Substitutions in a minibinder against an IS4 family transposase

The target was an IS4 family transposase from Enterobacterales.

Target sequence: MPLQTVCQKFFSASLPDVHSFRINVLVSMAVALTHGADLTLTSLGRSLPGRAHVKNKIKRVDRALGNTALHRDIPRIQHLLTHTITSLMPFCVIAVDWTGWHDRNWYLLRASLVCNGRSLPLMSEVVPAELAQNSDVQCRFLDRLHDAIPKDKAVTIITDAGFRTDWFRHVSQLGWSFTGRVRGCISFRLDGDKSG

Starting minibinder: MVFFTFLLLLNAILDYIQVRPPRKKQGDDDDDIDKLFKALKKVGKELGKLADAVENGASKKKIQKALDNFAQAQEDFSDTL

The predicted pose of the binder on its target:
């Protein structure tokens, strides 16, 4: 079965409350990228299903990418993707860190699965720079992550400097383990080498 | 597995959408956005190679190599953010 059809069926069943057009745009972007296509409004418009004229499909793509509704949908999509991915793992080592971008007014808080010495993104949240170190924001992000991961998974959270005692207390309250910064994610990929 | 790696590509796309500035038509979207898009495009291409290898019944070695290349592309994208 073609990958696009499998993904569209998966998302339709799992996210009925997310408008199907926005899901279709995301899936079409991913499929186009697997074929080496550029992410232009024209190429995405041509790749969308349906009989509408290409120029109208291009307008719909343009509106979707700039639409605050899509940006509000992202947490629910990330929840589904995180749940699906972590359900396949026997246990999870998850690195949480901050990534700044070009205007320095915004930071991206990211949770990534550590796998084979690499970090594979799971979930993220855009945060204003003045809130980047706010414990409530950080703990709410941790709650989002916890809600997405199956309750029977063993989880270890790895963080860089900049996370405070409130964060680590919250990790423990969720029933998870934590460690501070170590020599990269590689050495914790499996069961941590310890009695664990 | 191809479906698993497709979900990871979708996560990368969501990160790209979130960090991309409000859409402005034109060519002075700067070198940082071009680098980020190039990295995302590489993730997609490596997924495409993995999917082709699986569909064509490639050896375990070839499939593992394609998976390693995809994982490296994902990490390179994350480093570009």
């Amino acid at each position: 079965m073609p990958l696009q059809t499998v993904c569209q069926k998966f998302f339709s069943a799992s996210l009925p409350d997310v408008h199907s057009f926005r899901i279709n745009v995301l899936v079409s972007m991913a499929v186009a990228l697997t074929h080496g296509a550029d992410l232009t409004l024209t190429s995405l418009g041509r790749s969308l299903p349906g009989r509408a004229h290409v120029k109208n499909k291009i307008k719909r793509v343009d509106r979707a990418l700039g639409n605050t509704a899509l940006h509000r949908d992202i947490p629910r999509i990330q929840h589904l993707l995180t749940h699906t991915i972590t359900s396949l793992m026997p246990f999870c080592v998850i690195a949480v860190d901050w990534t700044g971008w070009h205007d320095r007014n915004w930071y991206l808080l990211r949770a990534s699965l550590v796998c084979n010495g690499r970090s594979l993104p799971l979930m993220s949240e855009v945060v204003p720079a003045e809130l980047a170190q706010n414990s409530d924001v950080q703990c709410r992000f941790l709650d989002r992550l916890h809600d997405a991961i199956p309750k029977d998974k063993a989880v270890t959270i790895i963080t860089d400097a900049g996370f405070r005692t409130d964060w680590f207390r919250h990790v423990s309250q969720l029933g998870w383990s934590f460690t501070g910064r170590v020599r990269g994610c590689i050495s914790f990929r499996l069961d941590g080498d310890k009695s664990g | 597995m191809v479906f698993f790696t497709f979900l990871l590509l979708l996560n990368a796309i969501l990160d790209y959408i979130q960090v991309r500035p409000p859409r402005k038509k034109q060519g002075d979207d700067d070198d940082d956005i071009d680098k980020l898009f190039k990295a995302l495009k590489k993730v997609g291409k490596e997924l495409g190679k993995l999917a082709d290898a699986v569909e064509n019944g490639a050896s375990k070695k070839k499939i593992q190599k394609a998976l390693d290349n995809f994982a490296q592309a994902q990490e390179d994208f994350s480093d570009t953010l």

All structures and binding effects described here were predicted by computer rather than measured.

The first variant changed binder asparagine 11, in helix 1, to glutamine, and it ranked far worse than its parent, the starting design. Asn11 had lain against target Leu81, Pro121 and Leu122 and hydrogen bonded to the Pro121 backbone. The variant could not be placed reliably. Glutamine keeps the amide but adds a methylene, which may have pushed it out of bonding position.

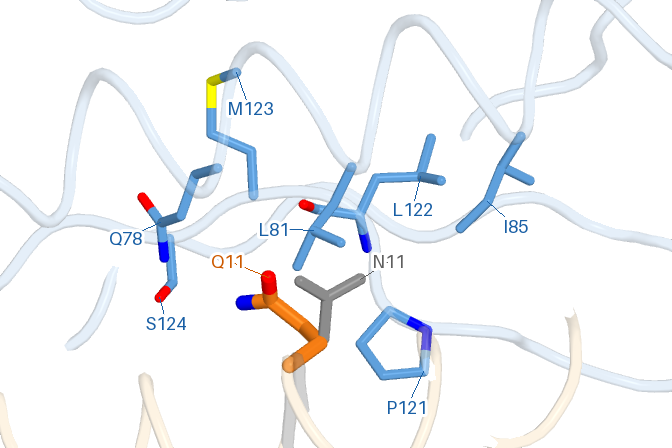
Binder asparagine 11 (gray) to glutamine (orange), with target residues including Leu81, Pro121 and Leu122 in blue. These views use one predicted model apiece and draw its polar contacts as dashes; the text follows the consensus of the predictions, so the two can differ.

Changing aspartate 68 to lysine, in helix 3, made predicted binding much weaker. Asp68 had only grazed target Arg118, and the variant's position was uncertain. A charge reversal near an arginine could be unfavorable, but so marginal a contact hardly explains the size of the loss.

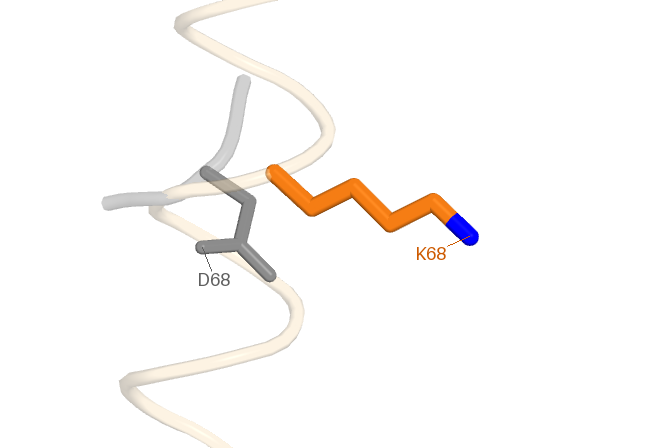
Aspartate 68 to lysine, overlaid on the parent's pose, with no target residue near enough to draw.

With asparagine 11 changed to aspartate, the design greatly underperformed in silico. No dependable binding mode emerged. Aspartate matches asparagine in size, but it probably could not donate the hydrogen bond to target Pro121, and it would bring a charge among nonpolar residues.

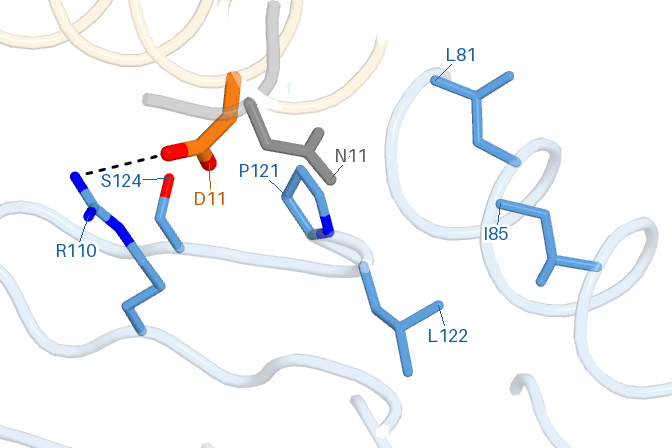
Asparagine 11 to aspartate, near target Leu81, Pro121 and Leu122.

Computed binding went up on changing phenylalanine 37 to aspartate in helix 2, and this variant became the parent. Phe37 had touched target Asp38 and Leu39, whereas Asp37 kept only Leu39. Meanwhile, binder Tyr16 gained contact with target Met29 and Leu39, and binder Ile17 traded target Met29 for His71. An acid beside Asp38 is not an obvious match, so the benefit may have come from this repacking.

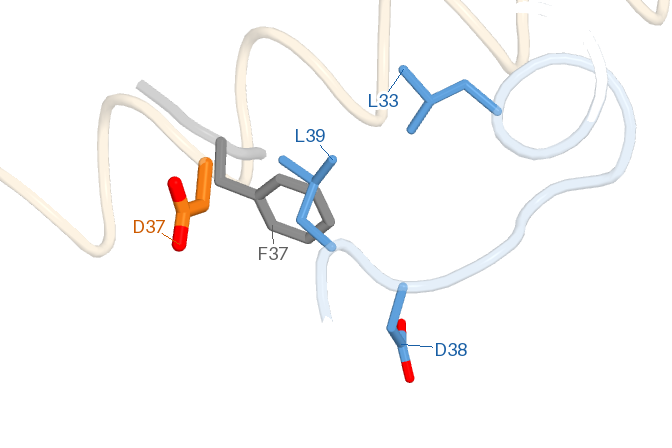
Phenylalanine 37 to aspartate, beside target Leu33, Asp38 and Leu39.

The substitution of glutamate 75 to tyrosine, in helix 3, ranked far below the new parent. Glu75 had formed a salt bridge with target Arg118, and the variant found no convincing placement. A bulky, neutral ring presumably could not replace that charge pairing.

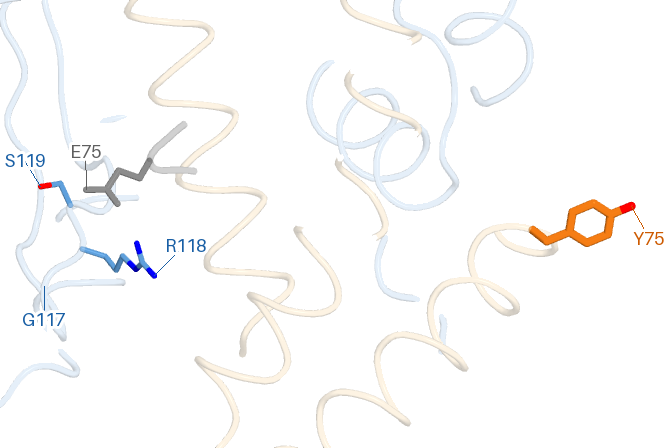
Glutamate 75 to tyrosine, overlaid on the parent's pose near target Gly117, Arg118 and Ser119.

A variant changing isoleucine 17 to alanine, in helix 1, was predicted to bind much more weakly. Ile17 had nestled against target Leu65, Leu70 and His71. The new complex was too uncertain to interpret, but a methyl group was likely too small to cover this largely nonpolar patch.

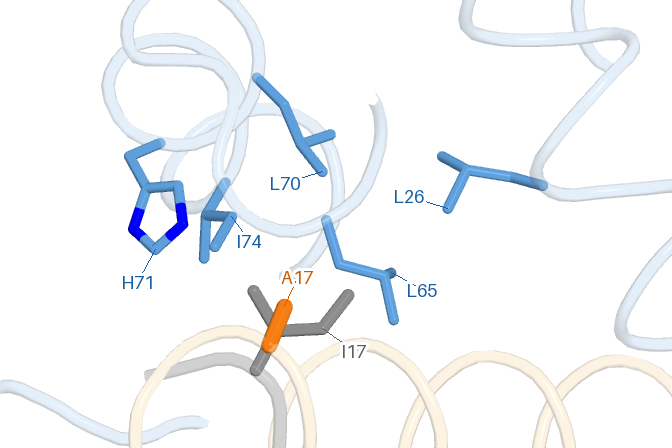
Isoleucine 17 to alanine, facing target Leu65, Leu70 and His71.

Also in helix 1, aspartate 15 to phenylalanine sent computed binding sharply down. Asp15 had touched target Leu108 and hydrogen bonded to Ser124. The ring instead rested against target Arg110, Pro121, Met123 and Ser124, without that bond. Binder Gln18 gained hydrogen bonds but left target Val126, and binder Asn11 lost its packing against target Pro121. The new contacts apparently did not repay the loss of a polar partner and the disturbance nearby.

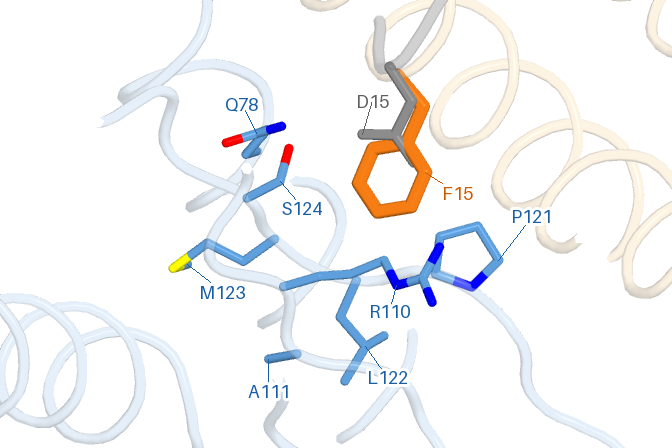
Aspartate 15 to phenylalanine, among target Arg110, Pro121, Met123 and Ser124.

The change of aspartate 37 to tyrosine outperformed the parent in silico and was carried forward. Tyr37 kept the contact with target Leu39 and added hydrogen bonds to Asp38 and the Leu39 backbone. Elsewhere, binder Asp32 formed a salt bridge with target Arg104, binder Ser78 hydrogen bonded to target Arg110, and binder Tyr16 gave up its earlier gains. Tyrosine may suit this target loop because it offers both a ring for packing and a hydroxyl, which the original phenylalanine lacked.

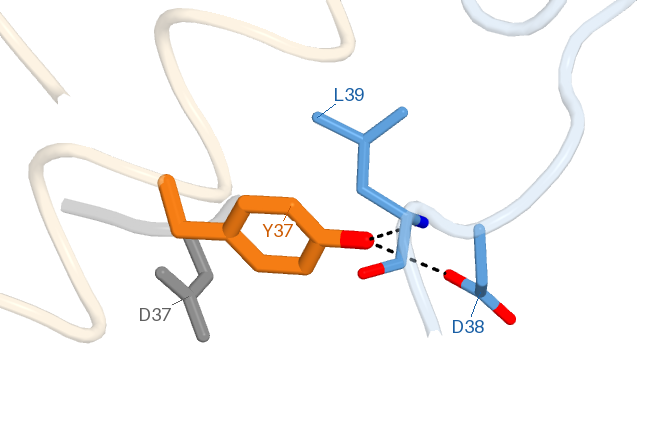
Aspartate 37 to tyrosine, beside target Asp38 and Leu39.

Changing proline 22 to alanine, in a binder loop, left predicted binding essentially unchanged, and the parent was retained. Pro22 had made no consistent contact, while Ala22 touched target Trp106 and hydrogen bonded to it through the binder backbone. However, binder Arg23 approached the like charge of target Arg104, which lost its salt bridge to binder Asp32. The gains and losses may have cancelled.

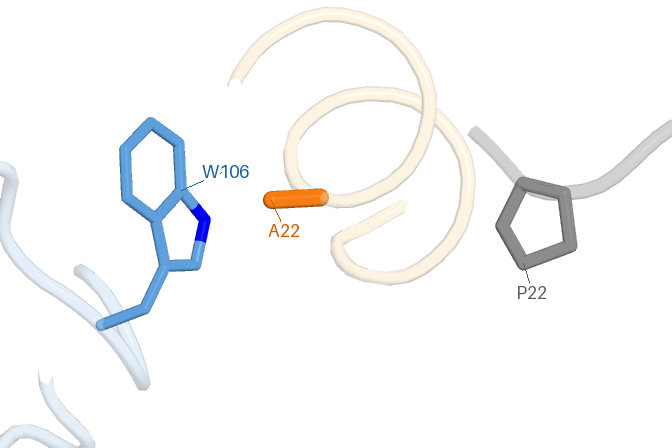
Proline 22 to alanine near target Trp106, with the parent overlaid on the variant's pose.

Phenylalanine 4 to threonine, early in helix 1, ranked far worse. Thr4 still reached target Ile85 and Leu88, as Phe4 had, but a small polar side chain probably buried less of their hydrophobic surface. More distant contacts shifted too, with binder Leu10 losing target Leu26.

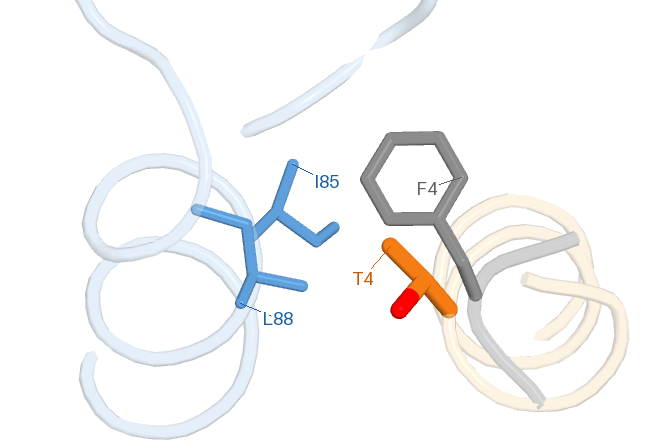
Phenylalanine 4 to threonine, against target Ile85 and Leu88.

Predicted binding was far weaker after changing isoleucine 13 to valine in helix 1. Ile13 had fitted against target Met29, Ala30 and Leu33, and the variant had no well-defined position. Valine is only one carbon smaller, which suggests that this patch needed to be filled closely.

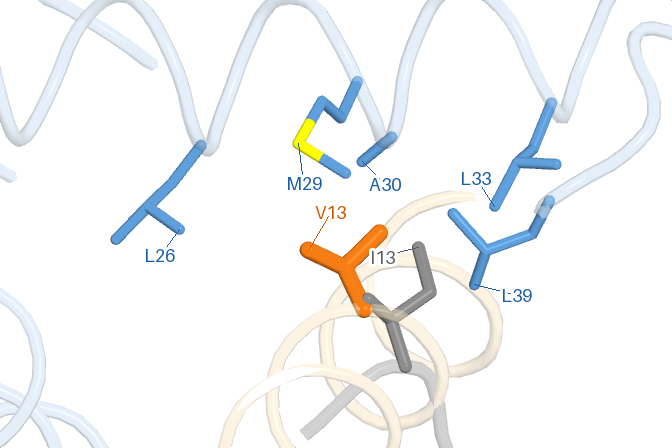
Isoleucine 13 to valine, against target Met29, Ala30 and Leu33.

In helix 2, glycine 48 to serine underperformed heavily in silico. Gly48 had just brushed target Thr34, and the variant gave no trustworthy complex. There may have been no room for a side chain, though the contacts leave the cause open.

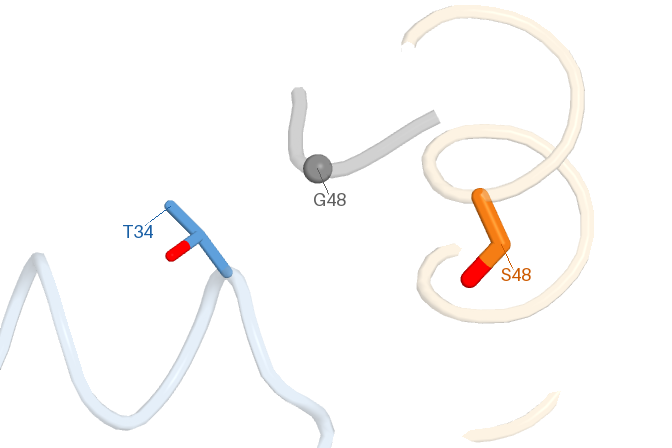
Glycine 48 to serine, overlaid on the parent's pose near target Thr34.

Changing leucine 9 to arginine, in helix 1, brought computed binding down steeply. Leu9 had rested on target Ala30, and the variant's placement was unresolved. A long, charged side chain was probably a poor match for that nonpolar spot.

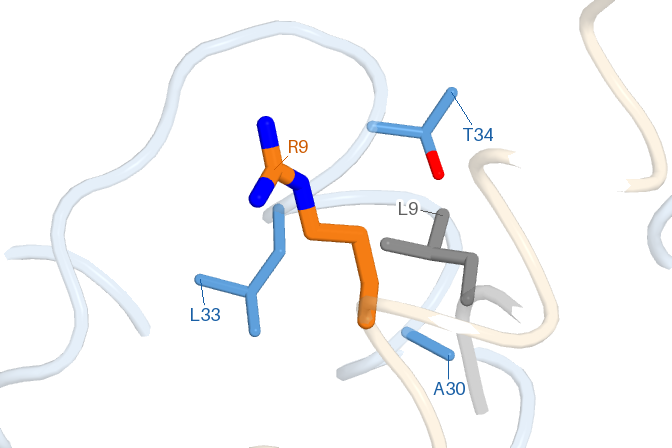
Leucine 9 to arginine, near target Ala30, Leu33 and Thr34.

With tyrosine 37 changed to arginine, the design was predicted to bind far more weakly. Tyr37 had hydrogen bonded to target Asp38 and Leu39, and no reliable arrangement was found for its replacement. Although arginine might seem a natural partner for Asp38, even aspartate had fared well here, so simple charge pairing did not explain this position.

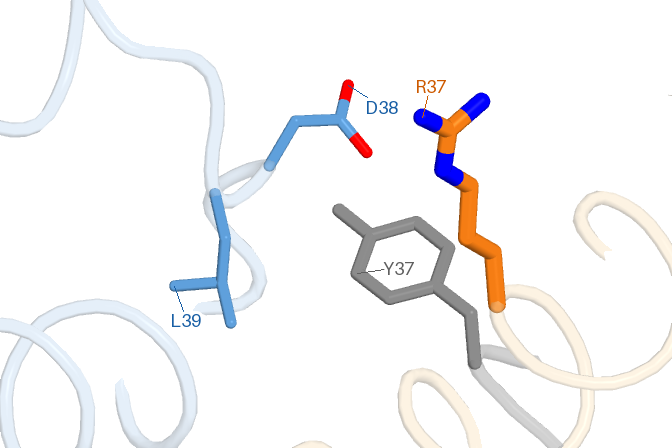
Tyrosine 37 to arginine, overlaid on the parent's pose beside target Asp38 and Leu39.

Alanine 71 to aspartate, in helix 3, ranked much worse than the parent. Ala71 had scarcely reached target Arg118, whereas Asp71 formed a salt bridge with it. However, binder Leu10, Ile17 and Val19 lost contact with target Leu26, Leu70 and Trp106, respectively. The lost packing along helix 1 may have outweighed the new ion pair.

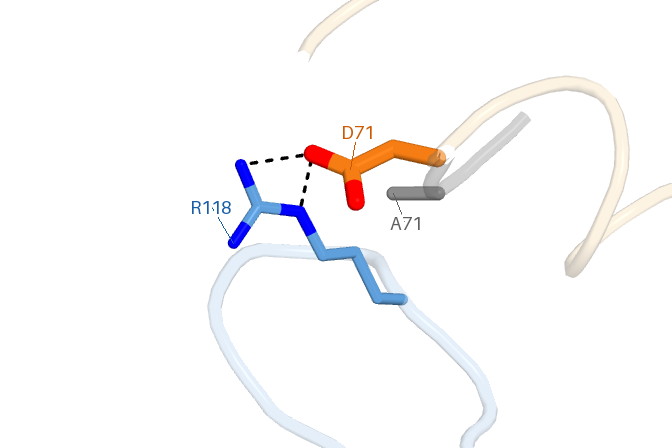
Alanine 71 to aspartate, beside target Arg118.

The best design overall ranked far better than the start and differed from it only by phenylalanine 37 to tyrosine, reached by way of aspartate.

Final sequence: MVFFTFLLLLNAILDYIQVRPPRKKQGDDDDDIDKLYKALKKVGKELGKLADAVENGASKKKIQKALDNFAQAQEDFSDTL

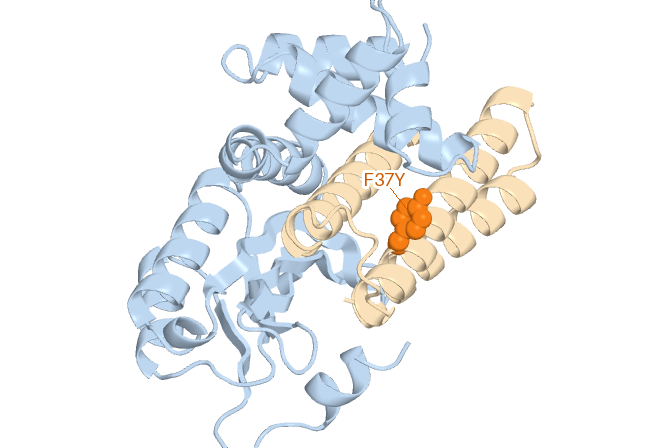
The final complex, with the target in pale blue, the binder in pale orange and the substituted Tyr37 as orange spheres.

For this target, the predictions favor a binder whose first helix presents a full hydrophobic face. Binder Phe4, Leu9, Ile13 and Ile17 each ranked far above a smaller or more polar replacement, and the untested Phe3, Phe6, Leu7, Leu10 and Leu14 extended that surface. The favored polar residues were asparagine at 11 for the target Pro121 backbone, aspartate at 15 for target Ser124 and Arg110, and glutamate at 75 for target Arg118. At binder position 37, tyrosine was the best of the residues tried, combining packing with hydrogen bonds to the target loop at Asp38 and Leu39.

The predictions argue against trimming the binder's hydrophobic side chains, altering the length or charge of Asn11, or replacing Asp15 or Glu75 with aromatic rings. They also disfavor arginine at 9 or 37, and show that lightly contacting positions need care: serine at 48, lysine at 68 and aspartate at 71 were all costly, the last despite its new salt bridge.